Client: The target is an AraC effector-binding domain-containing protein from Bacillales: MMNPTIVKLDEMRVAGLHIRTTNEAEGGPNGKIGGLWQRYYQEEHPIKTPHQKEPGVVLGVYSDYDSDETGEYSLLVGTVVEKNGELPAEVTVKTLPASTYAVFTTRVGPMVEVVMEAWAKVWEWSHQPGNKRTFTGDFERYDGVRCADPNNAQVDLYIAIAEE

The starting nanobody, numbered sequentially, is: QVQLQESGGGLVQSGGSLRLSCAASRNIYDFFDLGWYRQAPGNQRELVASIIFNGRTSYVDSVKGRFTISRDIAENTVYLQMNSLNPEDTAVYYCKGVTRGPSKRTDYWGKGTQVTVSS

Consultant: All structures and effects discussed here are computed predictions, not measurements, and real binding may differ.

Client: The first mutant combines Y29T, T57V and G101Y. What do the original residues touch, and what happens?

Consultant: Binder Y29 contacts target G35, Q38 and Q42, T57 grazes target P150, and G101 lies near target N23, E26 and Y73. The mutant is predicted to diminish binding, so the starting design remains the reference. No reliable bound structure emerges to show which substitution is responsible.

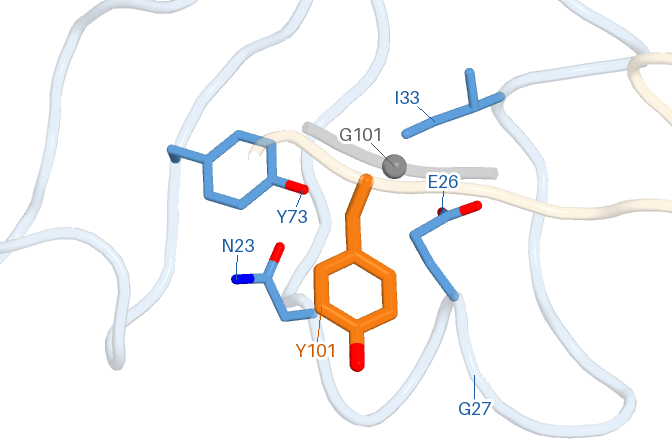
G101Y, with the old residue gray, the new orange, and target N23, E26, G27, I33 and Y73 blue. Dashes in these pictures mark polar contacts in a single prediction; some don't hold up in repeat predictions, and the text doesn't count them.

Client: What about P102R in CDR3?

Consultant: P102 rests against target N23, Y62, Y73 and W119. The substitution is predicted to be neutral and is not kept. Arginine reaches target Y65 and W123 and forms a salt bridge with E69. However, it approaches the target's positively charged R133, and hydrogen bonds disappear elsewhere, which may cancel the gains.

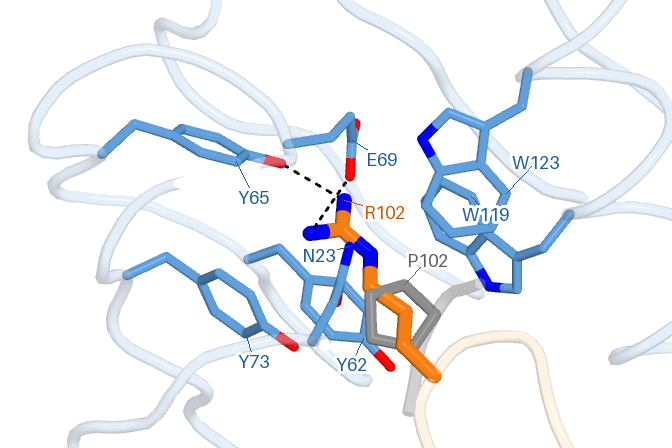
P102R among target Y62, Y65, E69, Y73, W119 and W123.

Client: And P102R together with D30S and K104S?

Consultant: Besides the proline's contacts, D30 skims target G31, G34 and G35, while K104 leans on target G27. Predicted affinity is much higher, and this mutant becomes the reference. R102 again pairs with target E69, and its backbone now hydrogen-bonds to target N23, Y73 and W119. Both serines make little contact. Since P102R alone is neutral, one or both serines apparently matter, perhaps by letting the loops settle better.

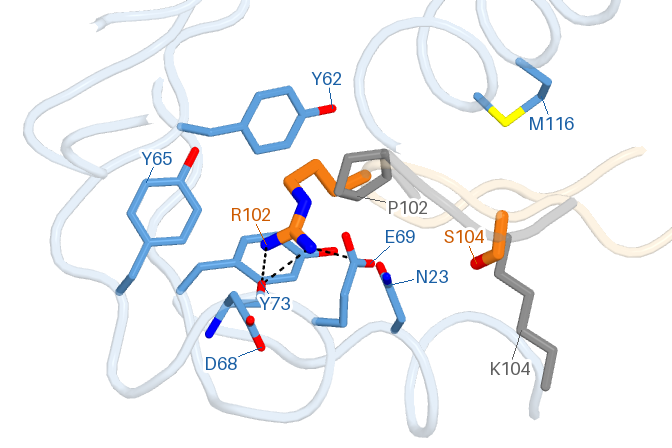
P102R and K104S near target N23, Y65, E69, Y73 and M116.

Client: How does a mutant with N54M, R100N and Y108H fare?

Consultant: N54 touches target Y41, and Y108 hydrogen-bonds to the backbone of target G27. R100 lies against target I33 and M116, hydrogen-bonds to Y62 and Y142, and forms a salt bridge with E140. Replacing them is predicted to be strongly deleterious. Lost polar contacts are a plausible cause, but the mutant has no dependable modelled complex to confirm that.

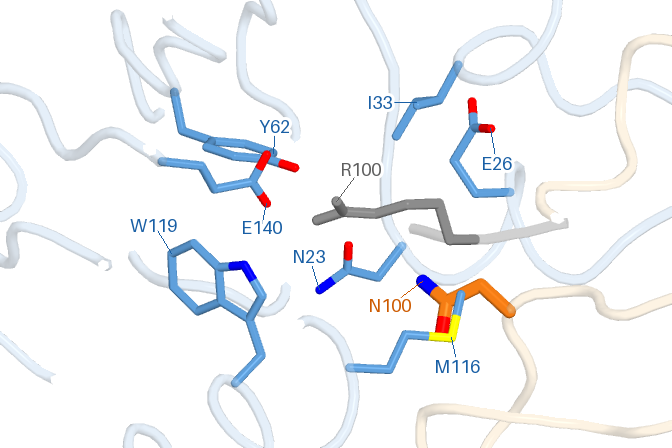
R100N with target I33, Y62, M116 and E140.

Client: What comes of R56Y, S58N and S104K?

Consultant: In CDR2, R56 and S58 hold the target loop from A148 to N151, while CDR3's S104 brushes target N23 and M116. This mutant badly underperforms the reference in silico. Its placement is uncertain, and the CDR2 changes cannot be separated from the return of lysine at 104.

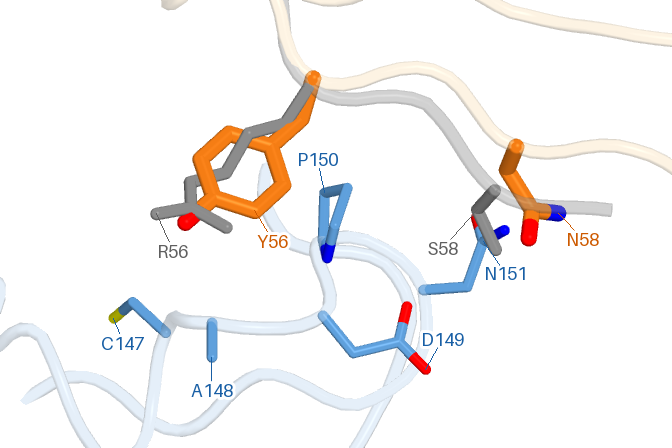
R56Y and S58N beside target residues C147 to N151.

Client: What does Y29H do in CDR1?

Consultant: In the reference, Y29 lies against target Q38 and Q42. Predicted affinity is about the same, so tyrosine stays. Histidine packs against and hydrogen-bonds to target Q38, and its backbone bonds to that of target G35. A smaller polar ring seems to serve this helix surface about as well.

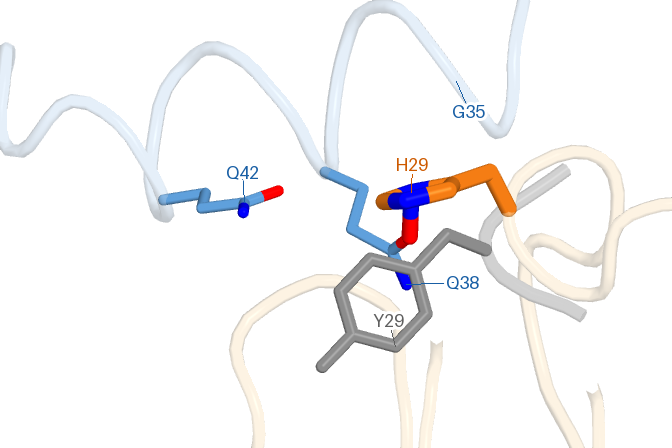
Y29H next to target G35, Q38 and Q42.

Client: And R56I?

Consultant: R56 contacts target A148 and P150 and hydrogen-bonds to the A148 backbone. Isoleucine is expected to hurt. It still touches P150, but its side chain cannot donate a hydrogen bond, and binder S58 also loses its bond to target D149. This suggests that the loop needs polar partners as well as packing.

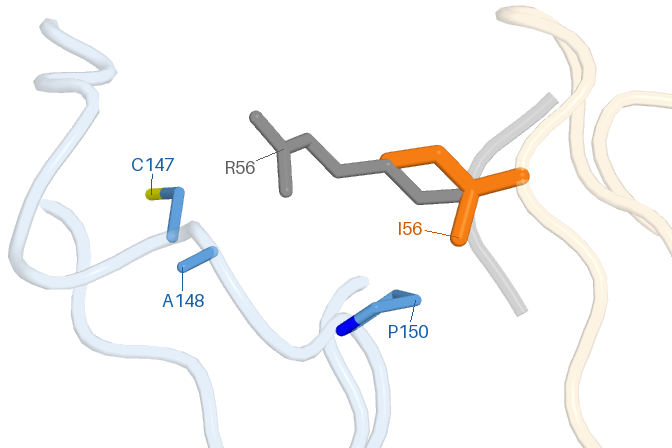
R56I facing target C147, A148 and P150.

Client: What happens with R100Y?

Consultant: R100 engages target E140, Y62 and Y142 while lying along I33 and M116. Tyrosine is predicted to diminish binding sharply. There is no trustworthy pose to inspect, but a rigid, neutral ring probably cannot stand in for a flexible chain with a charged tip.

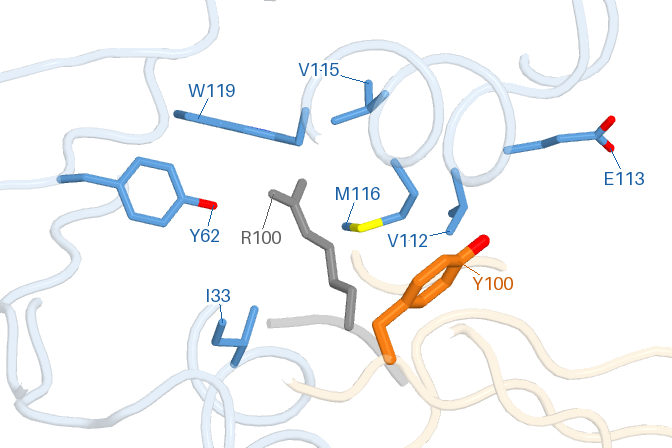
R100Y amid target I33, Y62, V115, M116 and W119.

Client: How about S103Q?

Consultant: S103 hydrogen-bonds to target N23 and touches W119. With glutamine, predicted affinity is lower. The W119 contact survives but the N23 bond does not, perhaps because the longer side chain overshoots its partner. New contacts elsewhere, including in CDR2, apparently do not compensate.

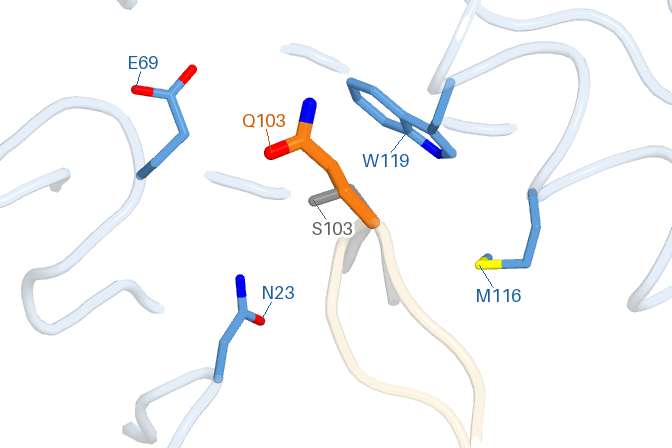
S103Q with target N23, E69, M116 and W119.

Client: And R100G?

Consultant: This removes the side chain that reaches past target I33 and M116 to E140. It is expected to hurt greatly. No convincing complex is predicted, though glycine can supply neither the packing nor the charge and may also loosen CDR3.

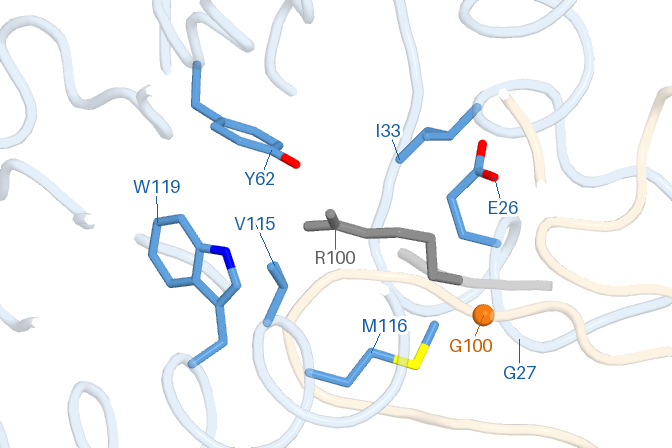
R100G surrounded by target E26, I33, Y62, M116 and W119.

Client: What does S103D do?

Consultant: The serine, again, contacts target N23 and W119. Aspartate is predicted to boost binding, and this mutant becomes the reference. D103 keeps both contacts and adds packing and a hydrogen bond with target W123, which binder R102 now touches too. Its short carboxylate seems able to bridge N23 and the tryptophan's ring NH in a way that glutamine does not.

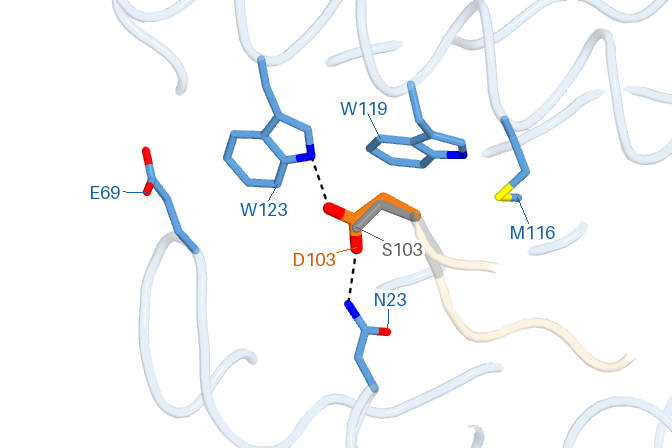
S103D with target N23, E69, W119 and W123.

Client: What about R100M, R102M and R105Y together?

Consultant: R100 pairs with target E140. R102 lies among the target's aromatic rings and, in this reference, bonds to the backbone of target E69. R105 covers target V112 and M116. Predicted affinity is far lower for the mutant. M100 and Y105 retain only target M116, whereas M102 keeps its backbone hydrogen bonds and most of the aromatic packing. The lost polar network at 100 is a likely contributor, though this mutant does not isolate it.

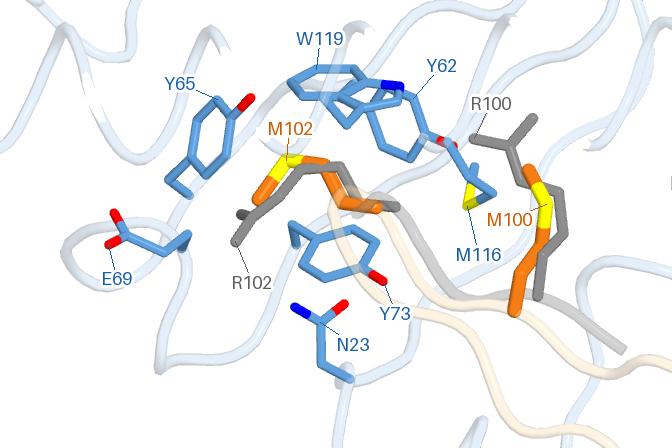
R100M and R102M among target Y62, Y65, E69, Y73, M116 and W119.

Client: How do D33E, G101F and R105L fare?

Consultant: D33 only grazes target V112, G101 sits lightly against target N23, E26 and their neighbors, and R105 rests on target V112 and M116. The combination is predicted to be highly deleterious. E33 and L105 keep similar contacts, while F101 presses on target N23, E26 and G27. CDR2 contacts also rearrange, hinting that the binder shifts, without showing which substitution drives it.

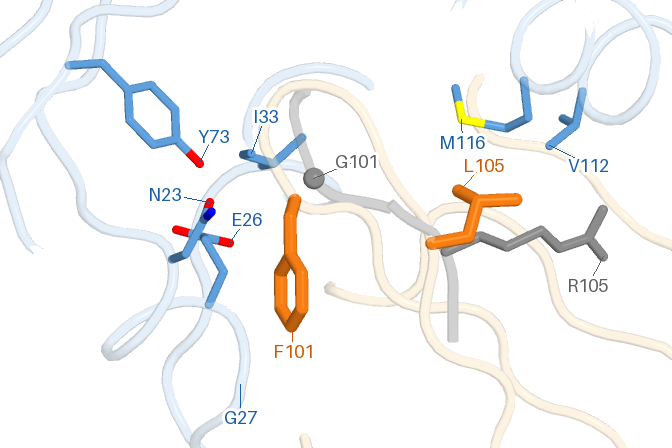
G101F and R105L near target N23, E26, G27, V112 and M116.

Client: What is the effect of R100H?

Consultant: The arginine links target Y62, Y142 and E140 and touches I33 and M116. Histidine underperforms it by a wide margin in silico. Of those partners only M116 remains, probably because histidine is too short, and too seldom charged, to reproduce the network.

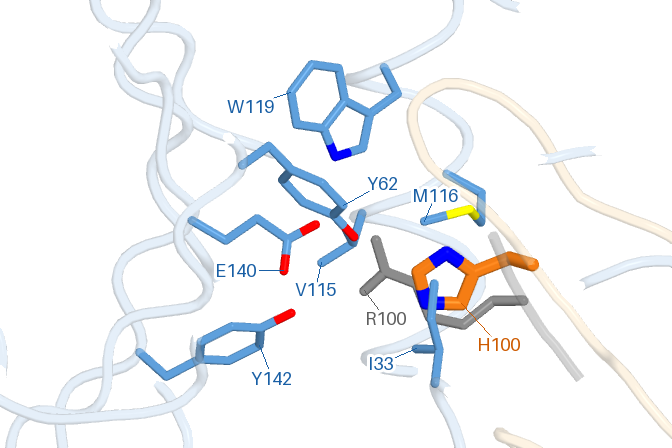
R100H with target I33, Y62, M116, E140 and Y142.

Client: And R105L by itself?

Consultant: R105 lies across target V112 and M116. Leucine is predicted to diminish binding, though less than the triple mutant containing it. It touches the same residues, so local contacts do not explain the result. The cause may be indirect, since binder R100 loses its bond to target Y142, and binder R102 and D103 stop packing against target W123.

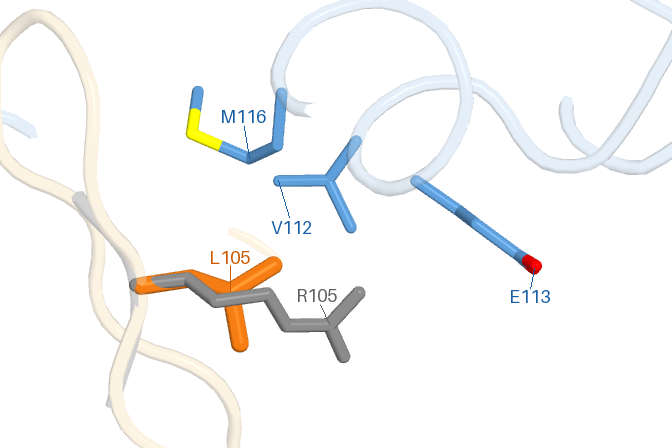
R105L beside target V112, E113 and M116.

Client: What about combining R100H, G101F and D107E?

Consultant: R100 has its network around target E140, G101 lightly meets target N23 and E26, and D107 has no lasting target contact. Predicted affinity is much lower. H100 does hydrogen-bond to E140 here, but lacks arginine's other contacts, and F101 again lies against target N23, E26 and G27. A bond to E140 seems insufficient in this combination, and the role of D107E is unresolved.

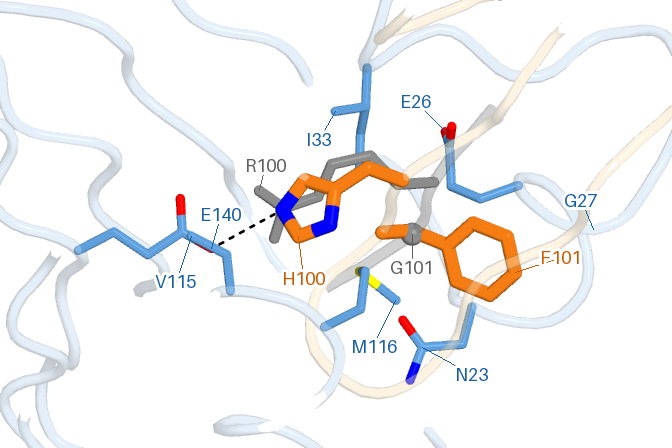
R100H and G101F with target N23, E26, G27, M116 and E140.

Client: And G101F alone?

Consultant: The glycine sits close to target N23, E26, I33, Y62, Y73 and M116 while hardly touching them. Phenylalanine is expected to hurt severely. The ring gains packing against target N23, E26 and G27, but binder T99 loses its bond to the E26 backbone and binder R100 loses contact with target I33. The added bulk, or the loss of glycine's backbone freedom, probably unseats the loop.

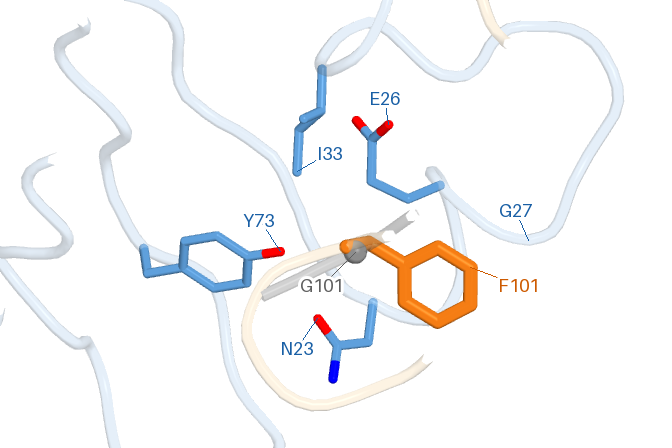
G101F against target N23, E26, G27, I33 and Y73.

Client: Which design is best overall?

Consultant: The one carrying D30S, P102R, S103D and K104S, whose predicted affinity is far higher than the starting nanobody's: QVQLQESGGGLVQSGGSLRLSCAASRNIYSFFDLGWYRQAPGNQRELVASIIFNGRTSYVDSVKGRFTISRDIAENTVYLQMNSLNPEDTAVYYCKGVTRGRDSRTDYWGKGTQVTVSS

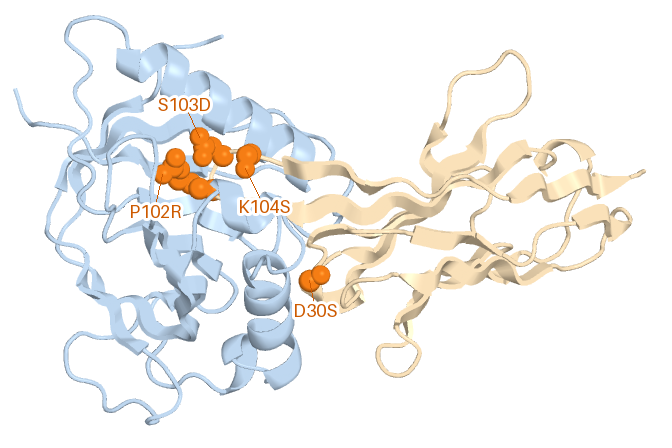
The final complex, with the target pale blue, the binder pale orange and side chains that differ from the start as orange spheres.

Client: So what does this target want from a binder?

Consultant: The predictions favor a closely fitted CDR3. Position 100 needs arginine's reach and charge, apparently to span target I33 and M116 and engage Y62, Y142 and E140. Position 101 does best left as glycine. Arginine at 102 fits among target Y62, Y65, Y73, W119 and W123, although the gain appears only when it comes with serines at binder 30 and 104. At 103, a short hydrogen-bond acceptor, aspartate, suits target N23 and W123, and at 105 arginine is preferred to leucine over target V112 and M116.

In CDR2, the predictions favor arginine at 56, which joins S58 in hydrogen-bonding to the target's A148 to N151 loop. Binder F32 and F53 provide aromatic packing around target W37, though no mutant tests them, and binder position 29 accepts tyrosine or histidine.

They argue against replacing R100, putting a bulky ring at 101, lengthening 103 to glutamine, or trading the arginines at 56 and 105 for purely hydrophobic side chains, even where the neighboring target surface is nonpolar.